# Nanobody designs against a bacterial DUF1540 domain-containing protein

Target sequence: MAMKIPHVLDCKVKSCSYNKDATCHTMAITIGQGSDPMCDTFTHLPICGGVKEAKTFVGACKMSDCSHNKNLECSAEGVHVAMKHNQPDCLTFLKR

Starting nanobody, numbered sequentially like the target: QVQLQESGGGLVQAGGSLRLSCAASEHLDSFWALGWFRQAPGKEREFVAAITSIGDPAYYADSVKGRFTISRDNAKRTQYLQMSSLKPEDTAVYYCAAAKGYGYLNDPNDYDYWGQGTQVTVSS

In silico complex, binder last:
């Protein structure tokens, strides 16, 4: 069976240029910045980015201490992104 | 005023199975996340499992992955934790929890409502 695709199920970061109606529209995101499970693809520009029919997934994850991380890839069924601690975080992060 | 009530705890032999239930006073779709935590004596409350309302994905602590299954029944306003292959290390008070706001699934501070707890004791 093919590897399960860790889609971004919703994203509440309304300030992101890729966000429309709590949905991410870029093709893929990268999670992780330093020790924080931050969406590293977040962009705040005065344009509407992305592709209308995109089914965004987690393309890479730097959070090696996340229980969903397997070889720097996400194995979660899907992820939720929102502002937490004033940054756009993956709330699906589970520190092992 | 949301109320959560756990049931189904008890004494079970190692290798056995047990299903915990958590009845809610309101419809489960009003919550973003439903979760289970546990606390053994002298230890901090630890994450066990969660399910979210967007697509109903389930998430598990590494220590229970493959042995425990979280699920929900919207008609009965009840979430469940099916526990299999139980070990003495699973002995704890188990708490169900619910969150209306977005937060980390394994952070007890991000859950707004808690049950009273049900004891699970696994004998060797």
């Amino acid at each position: 069976m093919a590897m399960k695709i860790p889609h971004v199920l919703d994203c509440k970061v309304k300030s992101c240029s890729y966000n429309k109606d709590a949905t991410c529209h870029t093709m893929a995101i990268t999670i992780g910045q330093g020790s924080d499970p931050m969406c590293d693809t977040f962009t705040h520009l005065p344009i509407c980015g992305g592709v209308k029919e995109a089914k965004t997934f987690v393309g890479a994850c730097k959070m090696s201490d996340c229980s969903h991380n397997k070889n720097l890839e996400c194995s979660a069924e899907g992820v939720h992104v929102a502002m937490k601690h004033n940054q756009p975080d993956c709330l699906t992060f589970l520190k092992r | 005023q949301v109320q959560l009530q756990e049931s189904g705890g008890g004494l079970v032999q190692a290798g056995g199975s047990l299903r915990l239930s958590c009845a809610a006073s309101e419809h489960l779709d009003s919550f973003w996340a439903l979760g289970w935590f546990r606390q053994a004596p002298g230890k901090e409350r630890e994450f066990v499992a969660a399910i979210t309302s967007i697509g109903d994905p389930a998430y598990y602590a590494d220590s229970v992955k493959g042995r425990f299954t979280i699920s929900r029944d919207n008609a009965k306003r009840t979430q469940y934790l099916q526990m299999s292959s139980l070990k003495p290390e699973d002995t704890a008070v188990y708490y169900c929890a619910a969150a209306k706001g977005y937060g980390y699934l394994n952070d007890p501070n991000d859950y707004d409502y808690w049950g009273q707890g049900t004891q699970v004791t696994v004998s060797s």

All structures and binding outcomes here are computed predictions, not assay results.

## 1. p.Asn106Glu

Asn106, in the nanobody's CDR3, rests against target Leu94. For p.Asn106Glu, predicted binding is lower, so the starting sequence remains the parent. Glu106 still meets Leu94, and the contacts offer no clear explanation.

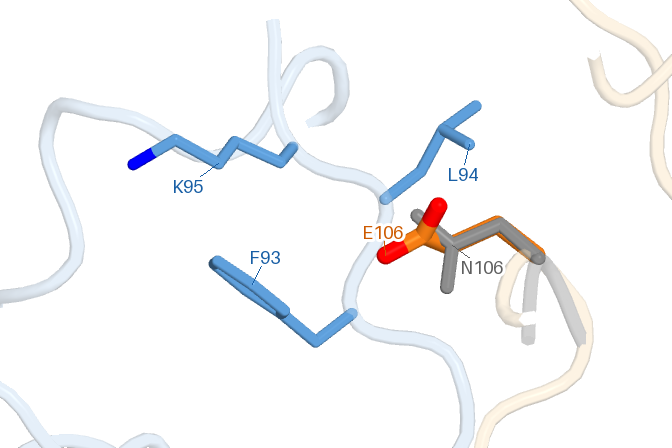
p.Asn106Glu near target Phe93, Leu94 and Lys95, with the old side chain gray, the new one orange and target residues blue. Dashes in these pictures mark polar contacts in a single prediction; some don't hold up in repeat predictions, and the text doesn't count them.

## 2. p.Trp32Gln and p.Tyr102Asn

CDR1 Trp32 lies against target His80 and Leu91. CDR3 Tyr102 hydrogen-bonds to target Asp10 and contacts Lys12, Ala82 and Leu91. This design is predicted to perform far worse than the parent and is dropped. Gln32 hydrogen-bonds to target Lys12, and Asn102 to the target's Met83 backbone. These bonds apparently cannot make up for the lost contacts, though neither replacement can be blamed individually.

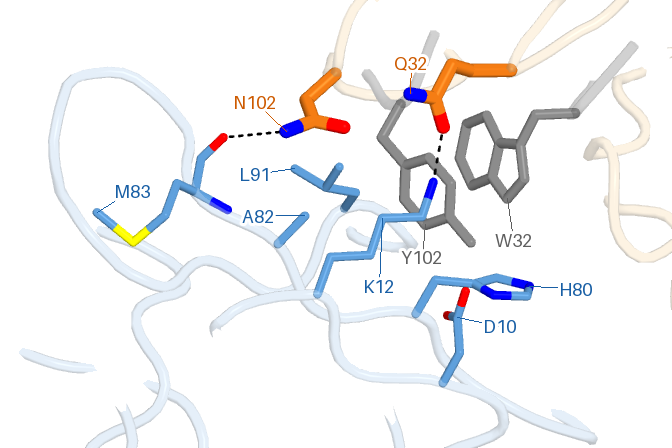
p.Trp32Gln and p.Tyr102Asn with target Asp10, Lys12, His80 and Leu91.

## 3. p.Ala58Leu and p.Tyr59His

In CDR2, the Ala58 backbone hydrogen-bonds to target Glu77, while Tyr59 bonds to the target's Gly78 backbone and touches Thr92. The pair gives a much worse predicted binder and is discarded. No reliable binding pose emerges, leaving the cause unresolved.

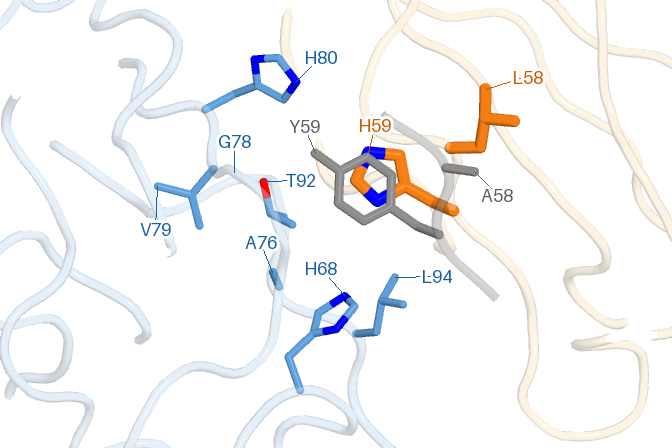
p.Ala58Leu and p.Tyr59His with target His68, Gly78 and Thr92.

## 4. p.Leu105Lys

CDR3 Leu105 only grazes target Leu91, Thr92 and Leu94. For p.Leu105Lys, predicted binding is far lower, and the parent stands. The design cannot be placed confidently on the target, perhaps because a charge is costly beside this largely nonpolar patch.

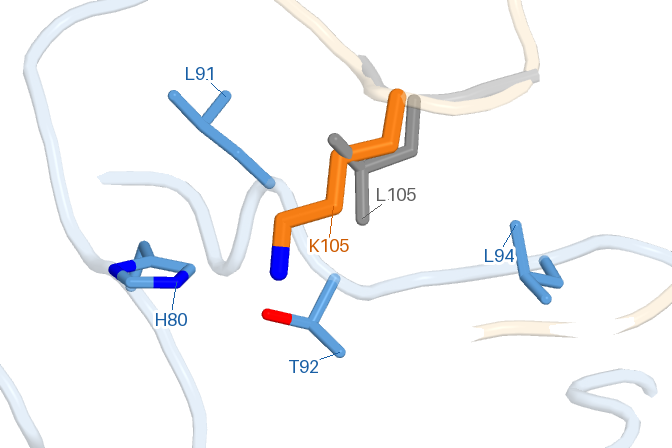
p.Leu105Lys laid onto the parent's pose, near target Leu91, Thr92 and Leu94.

## 5. p.Trp32Phe

Nanobody Trp32 contacts target His80 and Leu91. The p.Trp32Phe design is predicted to outperform the parent and takes its place. Phe32 keeps the His80 contact but loses Leu91, while nanobody Tyr104 gains target Phe93. The smaller ring may let the neighboring loop settle differently in this parent.

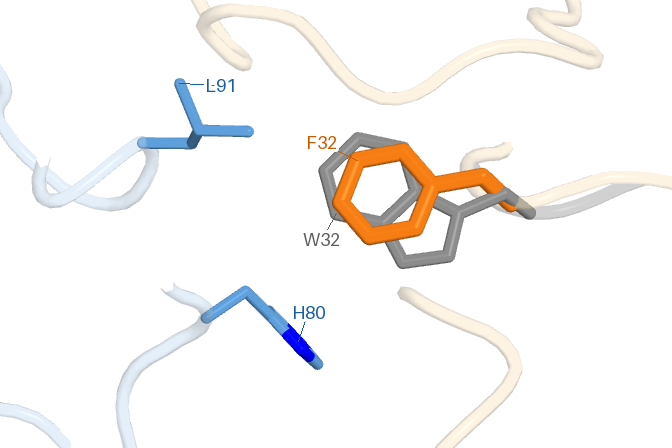
p.Trp32Phe beside target His80 and Leu91.

## 6. p.Tyr102Phe

Nanobody Tyr102 hydrogen-bonds to target Asp10 and also lies against Lys12, Ala82 and Leu91. Its replacement with Phe gives a much worse predicted binder, which is not kept. The ring retains its other neighbors, but without the hydroxyl it loses Asp10. This position probably needs a polar partner for the charged target residues nearby.

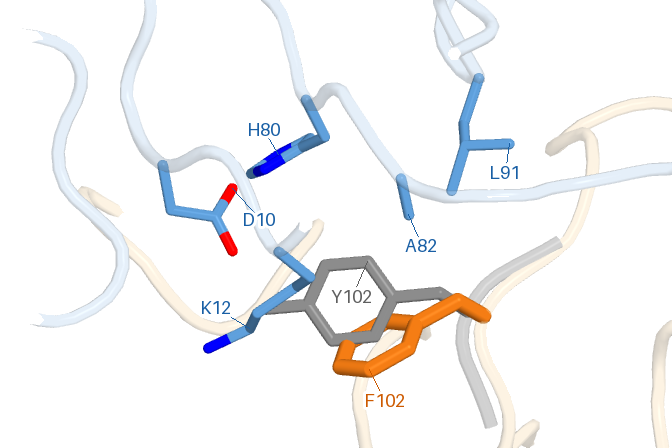
p.Tyr102Phe with target Asp10, Lys12, Ala82 and Leu91.

## 7. p.Ile54Tyr

CDR2 Ile54 nestles against target Leu9, Asp10 and His80. For p.Ile54Tyr, modelled binding is far lower, and the parent is unchanged. No dependable pose is found; the long aromatic side chain may not fit where Ile does.

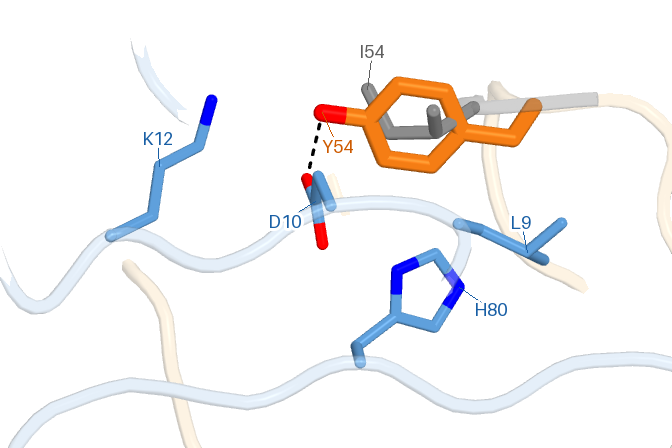
p.Ile54Tyr near target Leu9, Asp10 and His80.

## 8. p.Gly103Pro and p.Asn106Glu

In CDR3, Gly103 brushes target Lys84 and Leu91, and Asn106 contacts target Leu94. This design is expected to perform far worse than the parent and is set aside. Its placement on the target is uncertain. Proline could distort the loop, but Glu106 was already unfavorable alone, so their shares are unclear.

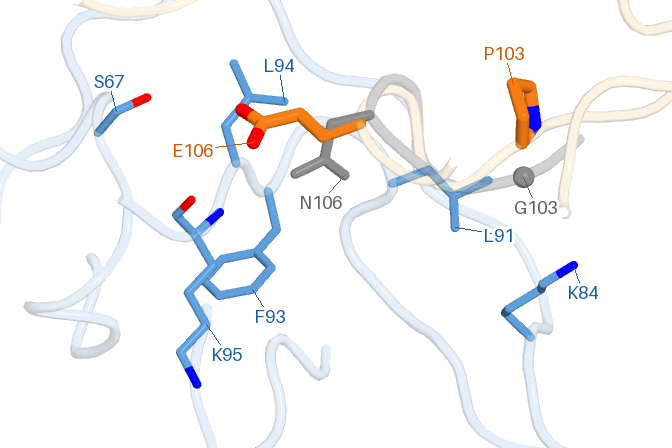
p.Gly103Pro and p.Asn106Glu laid onto the parent's pose, near target Lys84, Leu91 and Leu94.

## 9. p.Tyr102Asp and p.Asn106Gly

Nanobody Tyr102 bonds to target Asp10 and touches Lys12, Ala82 and Leu91; nanobody Asn106 meets target Leu94. Together, the replacements give a better predicted binder and a new parent. Asp102 gives up Asp10 but forms a salt bridge with Lys12, while Gly106 makes only faint contact. Nanobody Leu105 gains a backbone-to-backbone hydrogen bond with target Leu91. Charge pairing and a more flexible loop could both help, but neither replacement is tested alone.

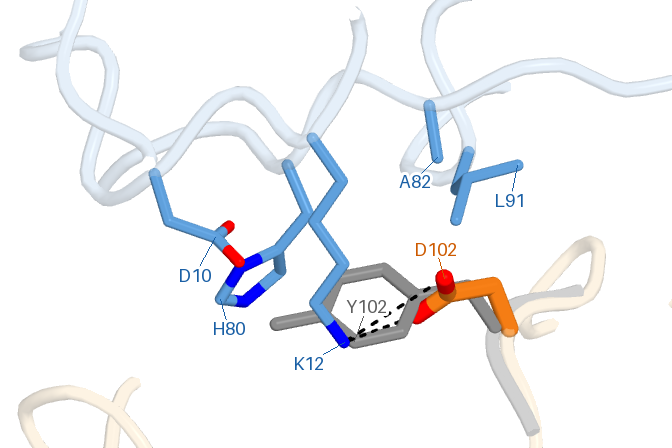
p.Tyr102Asp with target Asp10, Lys12, Ala82 and Leu91.

## 10. p.Ala58His and p.Tyr104Gln

The nanobody's Ala58 backbone bonds to target Glu77. CDR3 Tyr104 lies against target Lys84, His85 and Leu91 and hydrogen-bonds to Asp89. For this pair, predicted binding is far lower, so the parent stays. His58 preserves the backbone bond, whereas Gln104 retains only Leu91. That points toward the lost tyrosine, although His58 may also contribute.

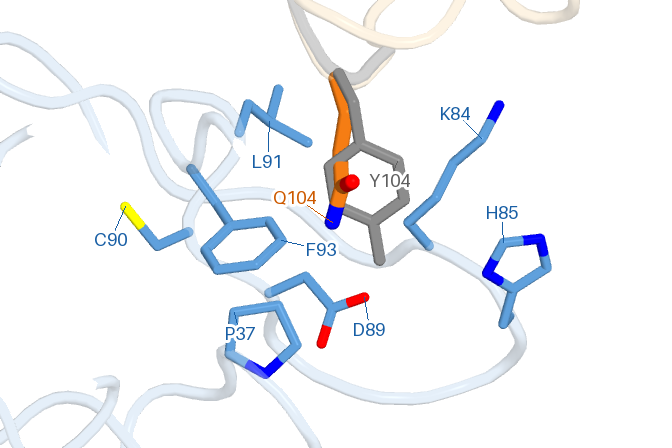
p.Tyr104Gln with target Lys84, His85, Asp89 and Leu91.

## 11. p.Pro57Val

CDR2 Pro57 touches target Leu9 and Glu77. The p.Pro57Val design is predicted to perform on par with the parent, which is retained. Val57 keeps both contacts, suggesting that another small nonpolar residue serves here. Nanobody Ala58 loses its bond to Glu77, possibly offset by a new hydrogen bond from nanobody Tyr59 to target His80.

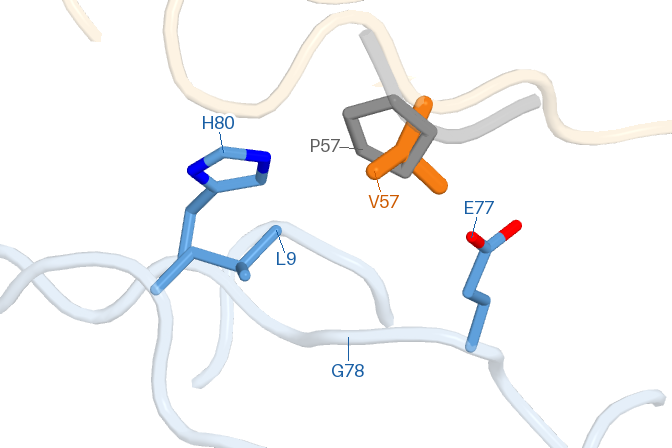
p.Pro57Val beside target Leu9 and Glu77.

## 12. p.Gly103Arg

Nanobody Gly103 makes only slight contact with target Lys84 and Leu91. p.Gly103Arg yields a much worse predicted binder and is dropped. Arg103 brings a positive charge close to Lys84, so repulsion is a likely cause. The loop may also need glycine's small size or flexibility.

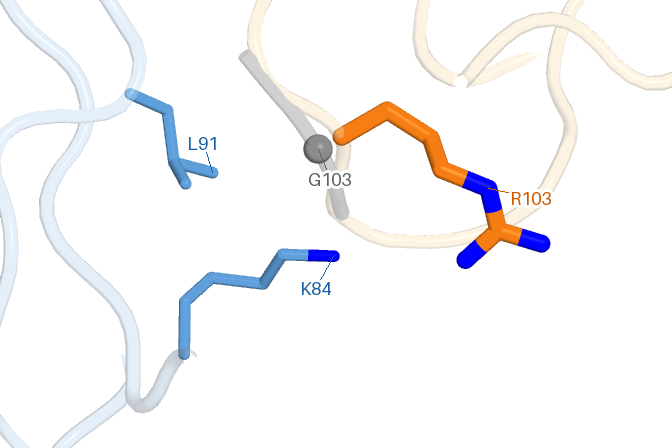
p.Gly103Arg near target Lys84 and Leu91.

## 13. p.Tyr59Asn

Nanobody Tyr59 contacts target His68 and Thr92 and hydrogen-bonds to the Gly78 backbone. For p.Tyr59Asn, computed binding is lower, and the parent stands. Asn59 scarcely reaches these residues, and the salt bridge from framework Asp62 to target Arg96 disappears. Tyrosine's length and ring probably help seat this side of the interface.

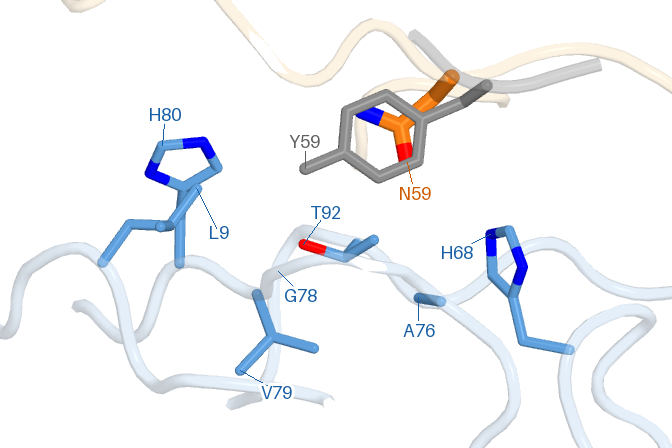
p.Tyr59Asn with target His68, Gly78 and Thr92.

## 14. p.Phe32Trp

Nanobody Phe32 now touches both His80 and Leu91 on the target. The design restoring Trp is predicted to perform about as well as the parent, so Phe stays. Trp32 meets the same residues. The earlier advantage of Phe may have depended on the CDR3 sequence, which has since changed.

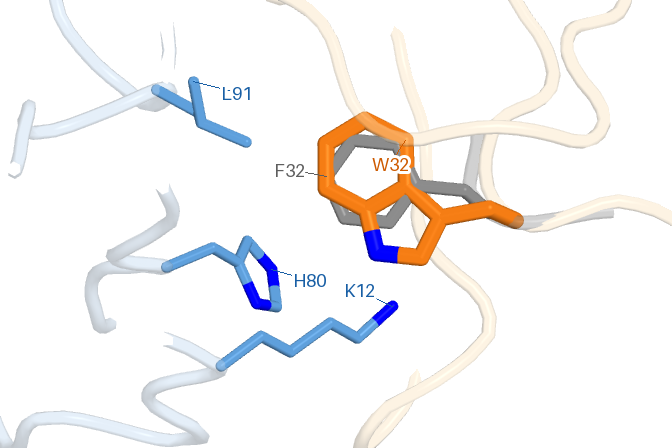
p.Phe32Trp beside target His80 and Leu91.

## 15. p.Leu105Ile

Nanobody Leu105 rests against target Thr92 and shares a backbone hydrogen bond with target Leu91. p.Leu105Ile gives a better predicted binder and becomes the parent. Ile105 makes the same contacts, so they do not explain the gain. Branching close to the backbone may steady the bonded conformation while keeping the position nonpolar.

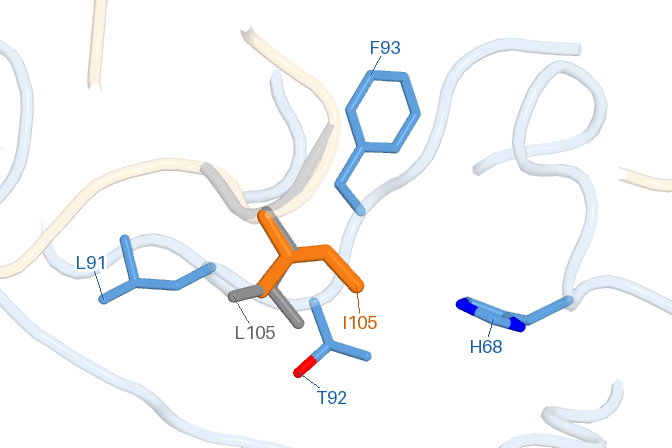
p.Leu105Ile with target Leu91 and Thr92.

## 16. p.Ala58Ser

Nanobody Ala58 hydrogen-bonds to target Glu77 through its backbone. For p.Ala58Ser, predicted binding is steady, and Ala is retained. Ser58 keeps the bond, and its hydroxyl appears to add nothing.

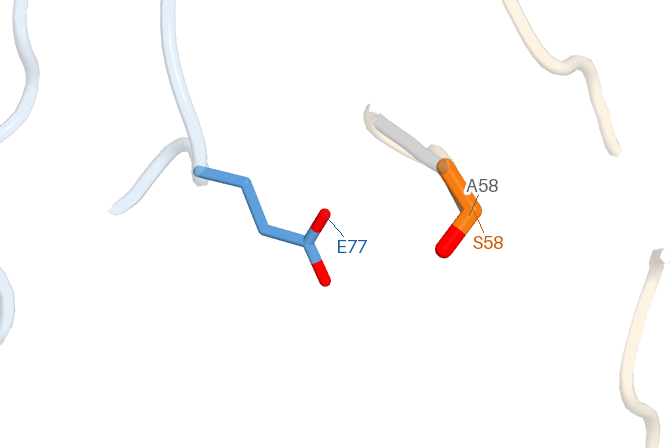
p.Ala58Ser beside target Glu77.

## 17. p.Ala58Gly

The parent's Ala58 again offers its backbone to target Glu77. The p.Ala58Gly design is predicted to perform worse than the parent and is not kept. Gly58 has no stable target contact, nanobody Ile54 loses target Asp10, and nanobody Tyr59 loses target His68. Since p.Pro57Val lost the Glu77 bond without penalty, a general loosening of CDR2 seems likelier than that bond alone.

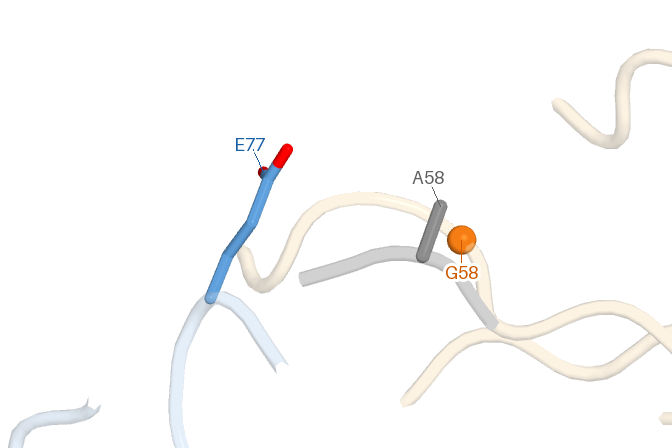
p.Ala58Gly beside target Glu77.

## What the predictions favor

The best design overall is design 15, carrying p.Trp32Phe, p.Tyr102Asp, p.Leu105Ile and p.Asn106Gly. It has a confidently modelled interface and is predicted to bind far better than the starting nanobody.

Final sequence: QVQLQESGGGLVQAGGSLRLSCAASEHLDSFFALGWFRQAPGKEREFVAAITSIGDPAYYADSVKGRFTISRDNAKRTQYLQMSSLKPEDTAVYYCAAAKGDGYIGDPNDYDYWGQGTQVTVSS

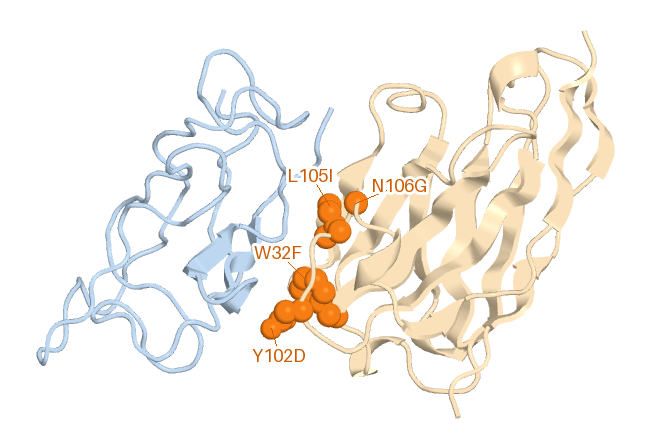
The final complex, with the target pale blue, the nanobody pale orange and side chains that differ from the start as orange spheres.

In CDR3, the predictions favor a polar partner for target Asp10 or Lys12 at position 102: Tyr serves, and Asp does better when paired with Gly106. They favor Gly at 103 and nonpolar Ile at 105, whose backbone bonds to target Leu91. Tyr104 spans target Pro37, Lys84, His85 and Leu91 and bonds to Asp89, while nanobody Asp110 pairs with target Lys84.

Around target His80 and Leu91, either Phe or Trp suits position 32. CDR2 does best with Ile54 and Pro or Val at 57 against target Leu9, Ala or Ser at 58, and Tyr59 reaching target His68, Gly78 and Thr92. Nanobody Thr52 bonds to target His80 and framework Phe47 covers target Leu94, though neither was varied.

The predictions argue against positive charge at nanobody positions 103 and 105, Glu at 106, Phe at 102, Tyr at 54, Gly at 58 and, on less direct evidence for 104, shortening Tyr59 or Tyr104.